Client: A tryptophan stands out in this site on MraZ, a transcriptional regulator from an Armatimonadota bacterium. What does a minibinder need here?

The target is: MRQRVFIGGYFHSLDDKCRVVIPPPYRSLLGERFVITKGLHGCLWILKQDNWAVIQQRLQSESLSREILVLQRFLSGGAGECTPDNQGRILIPPVLREYARIDKDVVIIGASNRVELWAKEVWVEYNANLKDEDIEACLARVNLS

The starting binder is: ESLVEEMRKFLETVQKAYEEFVKSGGPDEEELEMFLESVNLFFRYFLPKVIKDPSFLEAFEKMQRRVRRIVESMDELFDKYEEEDDDDDDDD

In silico complex, binder last:
Amino acid sequence: MRQRVFIGGYFHSLDDKCRVVIPPPYRSLLGERFVITKGLHGCLWILKQDNWAVIQQRLQSESLSREILVLQRFLSGGAGECTPDNQGRILIPPVLREYARIDKDVVIIGASNRVELWAKEVWVEYNANLKDEDIEACLARVNLS
Amino acid sequence: ESLVEEMRKFLETVQKAYEEFVKSGGPDEEELEMFLESVNLFFRYFLPKVIKDPSFLEAFEKMQRRVRRIVESMDELFDKYEEEDDDDDDDD
């Protein structure tokens, strides 16, 4: 079984019950149960169950330090298990909506081994400042041909 | 439109990379990872521009769908090259 990656980007809205549709291309990769938690820079991470298990195992195997305890609280303290409904929707817990400043409109992107869920306004402000020269530098390092 | 032309060129580049790997018998694991990382960097390049000007949304979605199919074909090529008897690519 080969690990597949998440790619692309999609624009959706929360419904009145704070549920969001998972883009169809991501559903088979995520499976029937997966995890939503806090991500860096004010987004949410949506993680495959086995990826989440690896992260938890690595955090538990590290020497106890203040940094590790902070990471454990950050990632695990707000994490929720997701099971999509018949329409492929998941509930975004209130704690995570508050952290990510999600009201209605979201951008859902693939980031290789995870899905990221962003409030549209946060995404526009934070990632719209990424300049063409920054992307060019990244592309030069990976040499896409 | 300049952005639409960039999307077409990106799609052509992805298609050519796939065709080269077909000729060589498939990518190894490191080559596949570099290819997929590069694809994701291009999507990060396009997404803000499409958000800023939604008139490009239809072209972006078509390009995204085509690229995703090529990526899936590349994954299948990798599985075939590395594992001859334990692949799932004879599913229809």

Consultant: That tryptophan, Trp123, meets the binder's second helix, while the third lies along target Ile7 to Phe11. All structures and outcomes here are model predictions, untested by experiment.

Client: Take Phe42Thr with Arg68Trp. Binder Phe42 touches target Leu139; Arg68 rests on target Ile7 and Pro25 and hydrogen-bonds to Tyr10.

Consultant: The mutant underperforms in silico and has no reliable placement. Losing either the greasy contact or the hydrogen bond could be responsible.

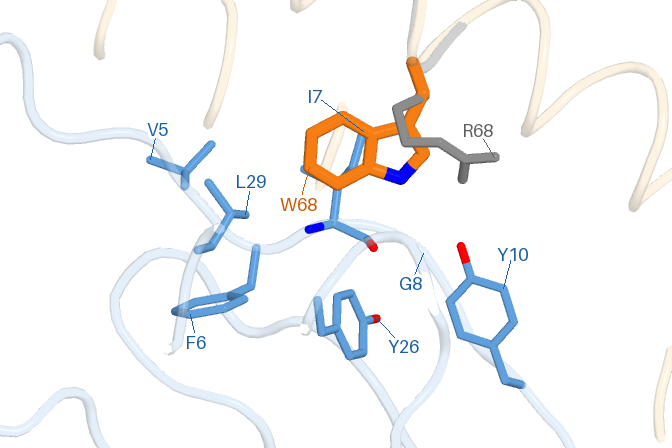
Arg68Trp overlaid on the parent's pose near target Ile7 and Tyr10, with the old side chain gray, the new orange and the target blue. In every panel, a dashed line is a polar contact in that particular model; the description keeps to bonds found in a majority of the models.

Client: What about Tyr45Met, Asp79Phe and Glu83Lys? Tyr45 meets target Ile135, Asp79 meets target Arg2, and Glu83 has no lasting partner.

Consultant: Predicted binding is about level, so the parent sequence stays. Met45 touches target Asp132 instead, while neither other residue makes steady contact, suggesting Asp79's contact is dispensable.

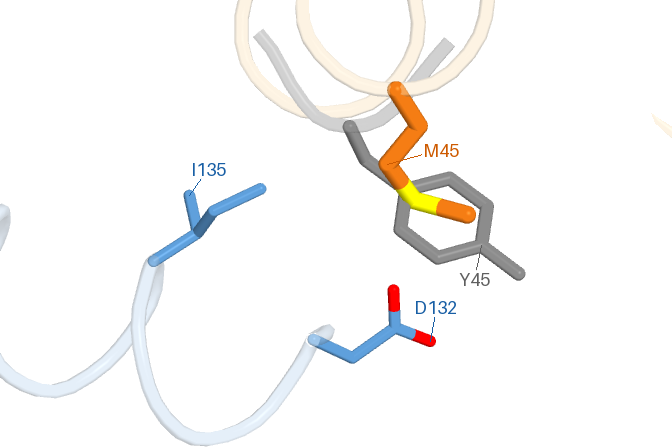
Tyr45Met beside target Asp132 and Ile135.

Client: And Ser38Leu, Arg68Glu and Asp88Glu? Ser38 grazes target Val142 and Leu144, Arg68 bonds to target Tyr10, and Asp88 is uninvolved.

Consultant: This is predicted to bind worse, with an uncertain pose. Both mutants lacking Arg68 suffer, hinting that it matters, though neither isolates it.

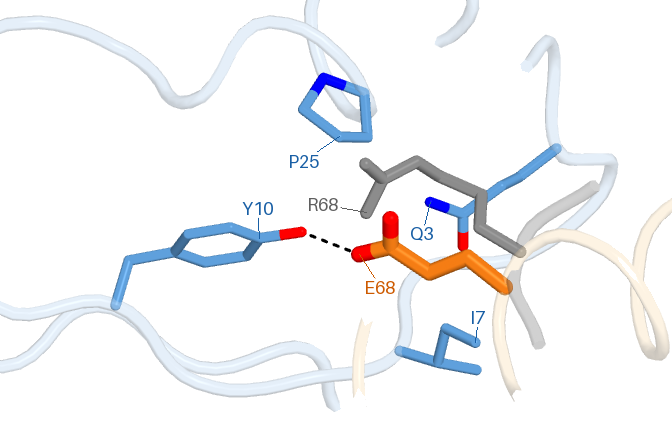
Arg68Glu near target Ile7, Tyr10 and Pro25.

Client: Ala17Gly, Asp79Asn and Glu83Asp? Only Asp79 touches the target, at Arg2.

Consultant: They make little difference in silico and are not kept. Asn79 merely brushes Arg2, again suggesting a minor contact.

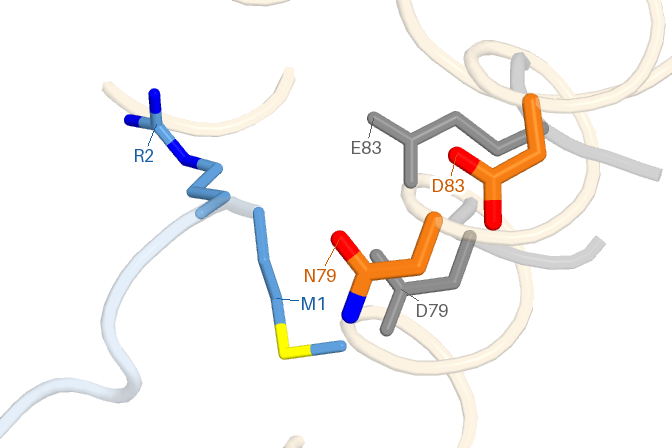
Asp79Asn and Glu83Asp with target Met1 and Arg2.

Client: What does Ser38Asn do alone, where serine skims target Val142 and Leu144?

Consultant: It outperforms in silico and joins the parent sequence. Asn38 settles against Val142, probably because its longer side chain closes a gap.

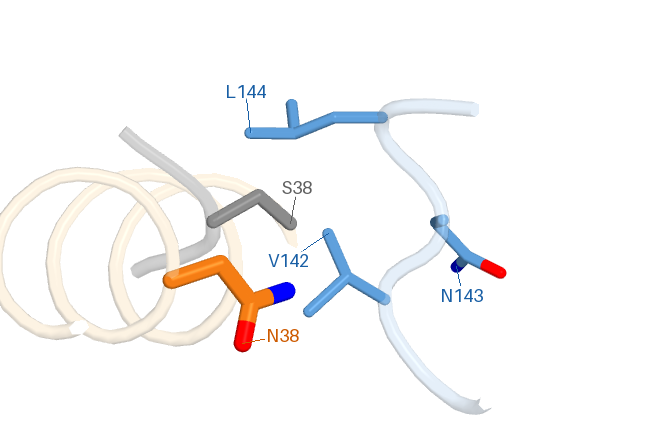
Ser38Asn beside target Val142, Asn143 and Leu144.

Client: Consider Leu41Arg, Arg44Asp and Leu47Phe. Leu41 touches target Cys138; Arg44 lies on target Ile109 and Trp123 and salt-bridges Glu116; Leu47 meets target Gly9, Phe11 and Trp123.

Consultant: Predicted binding is far worse, and no dependable pose emerges. Charge at a nonpolar contact, repulsion from Glu116 and crowding by the new ring could each contribute.

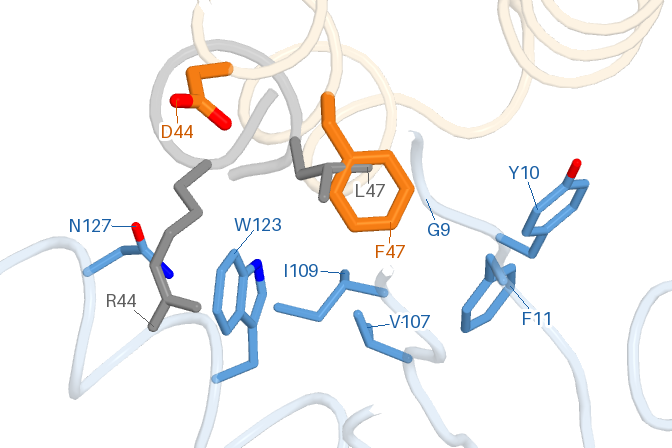
Leu47Phe and Arg44Asp among target Phe11, Ile109 and Trp123.

Client: Glu29Ser? That second-helix glutamate has no regular target partner.

Consultant: It underperforms badly in silico, leaving the pose unresolved. The contacts don't explain why.

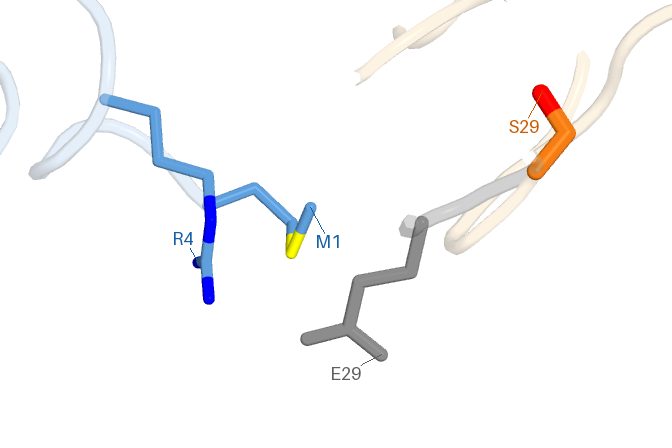
Glu29Ser overlaid on the parent's pose, with target Met1 and Arg4.

Client: How about Phe43Tyr with Leu47Pro? Phe43 covers target Gly8, and Leu47 sits among target Gly9, Phe11 and Trp123.

Consultant: The pair is predicted to bind far worse, without a trustworthy pose. Proline may distort the second helix while removing leucine's packing, but tyrosine could share the blame.

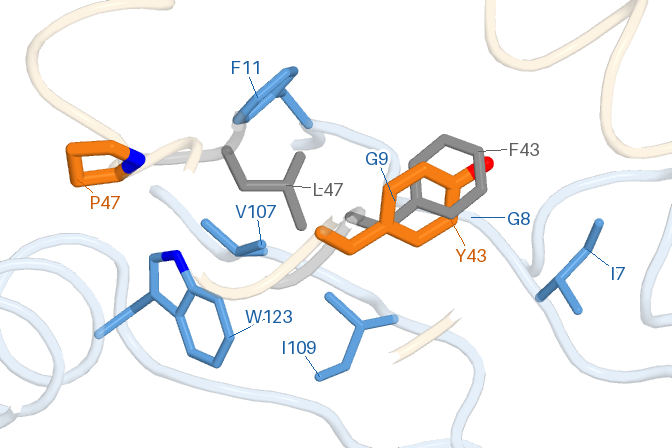
Leu47Pro and Phe43Tyr overlaid on the parent's pose, near target Gly8, Phe11 and Trp123.

Client: And Phe42Glu? The ring currently touches target Leu139, Val142 and Leu144.

Consultant: That underperforms in silico. Glu42 holds none of those contacts, presumably because a carboxylate suits water better than this hydrophobic patch.

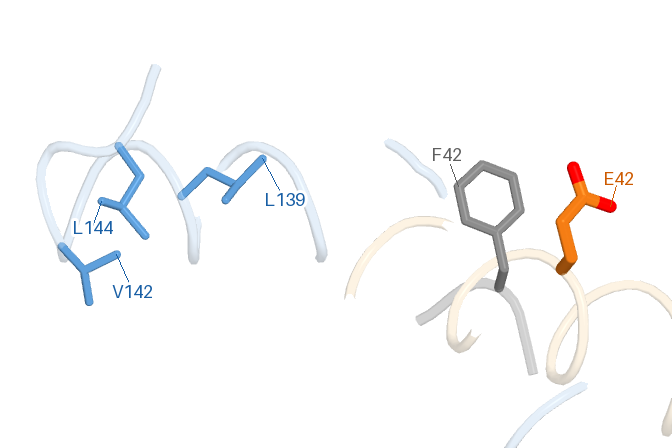
Phe42Glu with target Leu139, Val142 and Leu144.

Client: Val14Glu, Arg44Lys and Asp79Glu? Val14 is off the interface, Arg44 engages target Ile109, Trp123 and Glu116, and Asp79 grazes target Met1.

Consultant: Computed binding is much worse, and the placement is doubtful. Glu14 might disturb the binder's own packing, or lysine might poorly replace arginine's broad, flat tip.

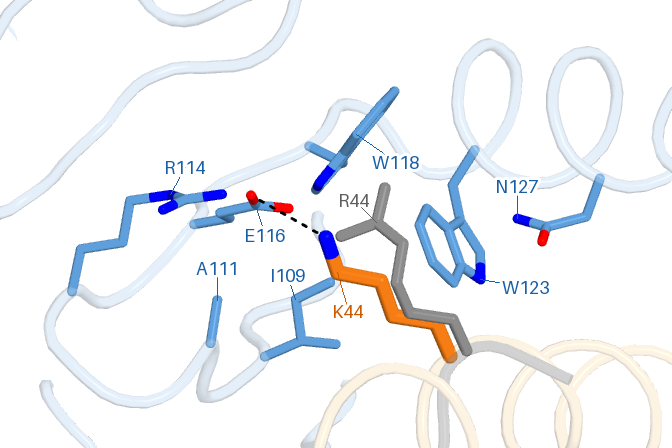
Arg44Lys near target Ile109, Glu116 and Trp123.

Client: What of Thr13His with Phe35Val? Neither original residue consistently reaches the target.

Consultant: The mutant is predicted to bind worse. Neither replacement makes steady contact, though binder Val39 gains target Ile7 and binder Asp75 gains target Arg2. Those gains leave the decline unexplained.

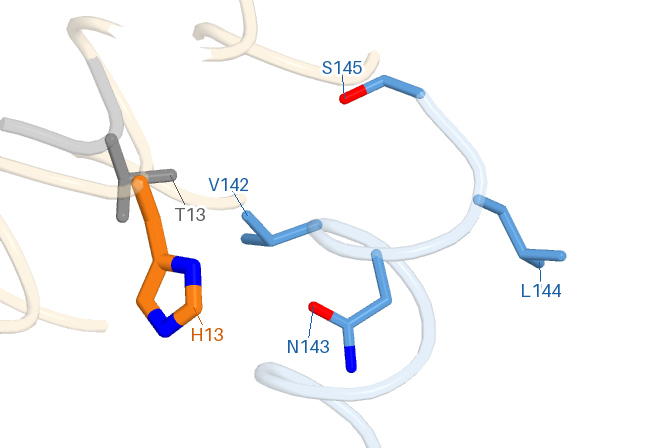
Thr13His with target Val142, Asn143 and Leu144.

Client: Arg44Lys, Tyr45Glu and Leu57Tyr? Arg44 holds target Ile109, Trp123 and Glu116, while Tyr45 and Leu57 touch target Ile135 and Phe11, respectively.

Consultant: Together they underperform in silico. Tyr57 keeps Phe11, but Lys44 and Glu45 disengage. The binder shifts, losing contacts made by its Asn38, Asn40 and Leu41, so Arg44, Tyr45 or both may anchor the second helix.

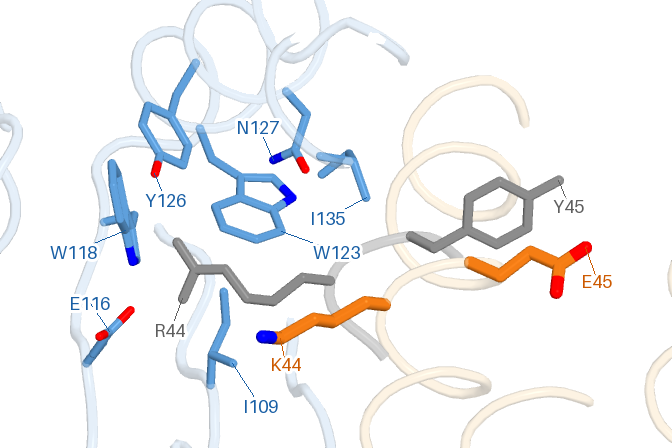
Arg44Lys and Tyr45Glu with target Glu116, Trp123 and Ile135.

Client: Gln64Leu? This third-helix glutamine touches target Gly8 and Tyr10 and hydrogen-bonds to Gly9's backbone.

Consultant: It is predicted to bind far worse, with no convincing pose. Leucine's side chain is similar in size but cannot hydrogen-bond, which probably leaves the target's backbone unsatisfied.

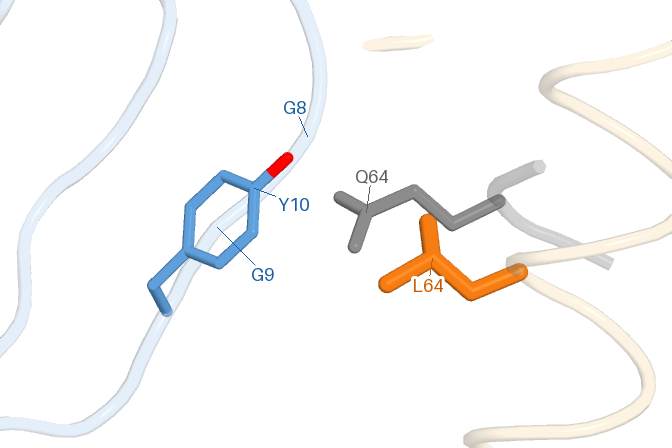
Gln64Leu beside target Gly8, Gly9 and Tyr10.

Client: How do Thr13Ala, Ala17Gly and Pro48Leu fare? Only Pro48 has a steady target partner, Asn127.

Consultant: This mutant greatly outperforms in silico and becomes the parent sequence. Leu48 reaches target Leu130 as well as Asn127, and Ala13 and Gly17 brush the area around target Val142. Binder Asn38 gains target Cys138, Asn40 bonds to target Gly8's backbone, and Asp79 salt-bridges target Arg2. Replacing proline plausibly regularizes the helix while adding hydrophobic surface, but no single mutation can take the credit.

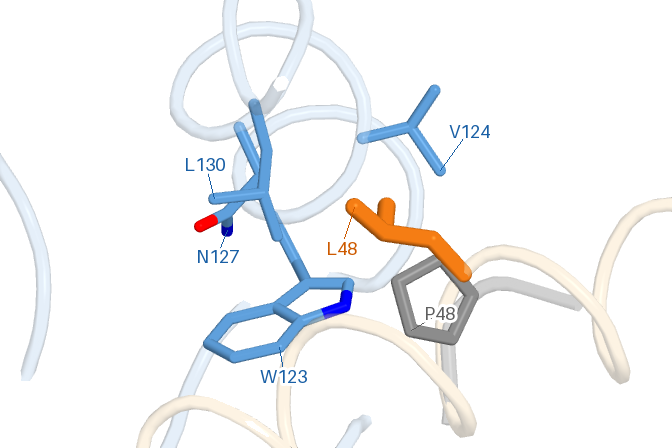
Pro48Leu among target Trp123, Val124, Asn127 and Leu130.

Client: Glu33Asp with Phe42Ile? Glu33 lacks a partner; Phe42 now contacts target Ile135, Cys138 and Leu139.

Consultant: The pair is predicted to bind better, and both enter the parent sequence. Ile42 keeps Cys138 and Leu139, while binder Phe10, Val14 and Phe21 gain target Leu139, Val142 and Leu144, respectively. Asn38's contact with Val142 and Asp79's salt bridge disappear. A smaller hydrophobe may let the first helix approach, although Asp33 could contribute.

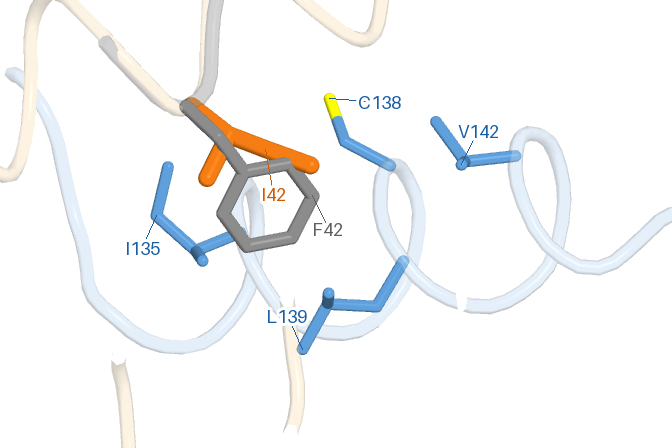
Phe42Ile near target Ile135, Cys138 and Leu139.

Client: Asn40Met and Asp75Glu? Asn40 touches target Ile7 and bonds to the backbone of Phe6 and Gly8; Asp75 skims target Gln3 and Val5.

Consultant: In silico it is roughly a tie, so the parent sequence stands. Met40 lies against target Ile7, Ala111 and Ser112, while Glu75 meets target Arg4 and bonds to Val5's backbone. These gains may offset losing Asn40's bonds and some first-helix contacts.

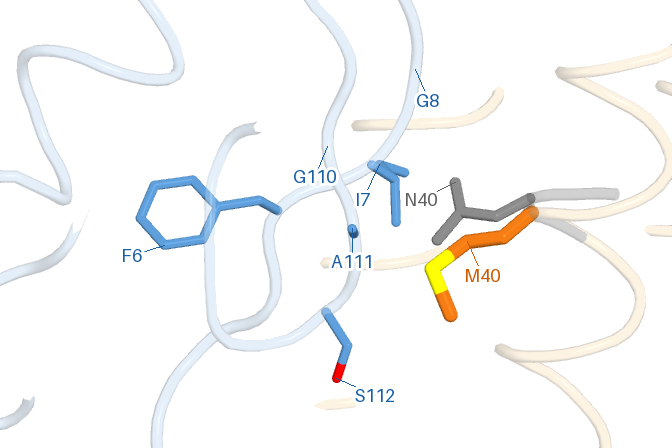
Asn40Met among target Ile7, Ala111 and Ser112.

Client: Phe21Glu, Leu36Arg and Gln64Met? Phe21 touches target Leu144, Leu36 touches target Val5, and Gln64 bonds to target Gly9.

Consultant: They underperform by a wide margin in silico. Glu21 scarcely reaches Leu144, Arg36 brings positive charge near target Arg2, and Met64 fits without the hydrogen bond. That loss echoes Gln64Leu, though all three may hurt.

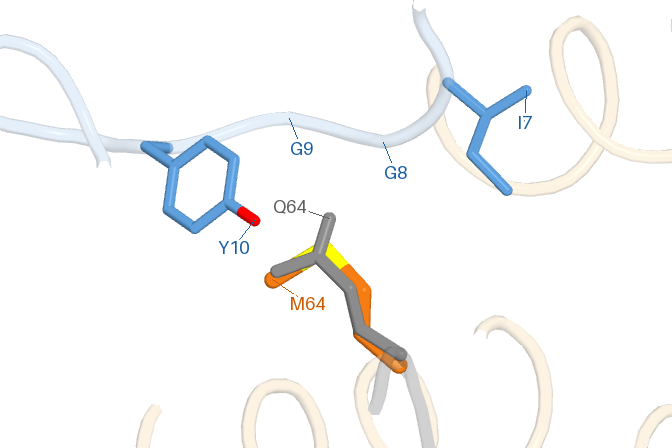
Gln64Met beside target Gly8, Gly9 and Tyr10.

Client: And Met34Phe, Phe60Tyr and Asp79Asn? Met34 has no stable contact, Phe60 grazes target Gly9, and Asp79 brushes target Met1 and Arg2.

Consultant: Predicted binding is essentially unchanged, and none is kept. Phe34 meets target Arg141, Tyr60 bonds to Gly9's backbone, and binder Asp75 salt-bridges Arg2. Why these extra contacts bring no benefit is unclear.

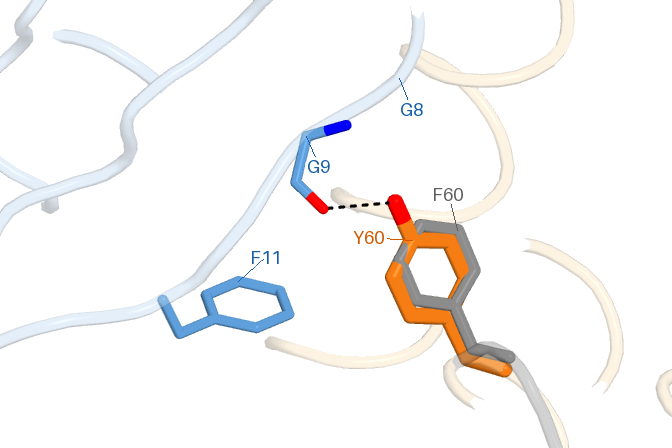
Phe60Tyr near target Gly8, Gly9 and Phe11.

Client: Which design is best overall?

Consultant: The one carrying Thr13Ala, Ala17Gly, Glu33Asp, Ser38Asn, Phe42Ile and Pro48Leu. It is predicted to bind far better than the start, with a confidently modelled interface.

Its sequence is: ESLVEEMRKFLEAVQKGYEEFVKSGGPDEEELDMFLENVNLIFRYFLLKVIKDPSFLEAFEKMQRRVRRIVESMDELFDKYEEEDDDDDDDD

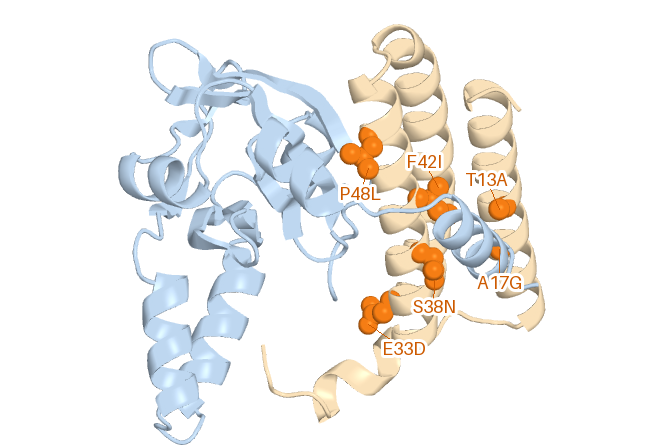
The final complex, with the target pale blue, the binder pale orange and side chains differing from the start as orange spheres.

Client: So what does this target want from a binder?

Consultant: The predictions favor hydrogen-bonding side chains facing target Phe6 to Tyr10, most clearly binder Gln64 and probably Arg68; Asn40 appears replaceable when other contacts compensate. Around target Phe11, Trp123 and Leu130, they favor an unbroken helix presenting nonpolar Leu47, Leu48 and Ile51 alongside Arg44, though that evidence comes from contacts and combined mutations. Toward target Cys138 to Leu144, they favor asparagine at binder position 38, a hydrophobe such as isoleucine at 42, and a closely fitting first helix.

They argue for keeping binder Glu29, for unclear reasons, and against an acid at 42 or a nonpolar replacement at 64. More tentatively, they disfavor proline at 47, replacing either Arg44 or Arg68, and new charges on the binder's hydrophobic face.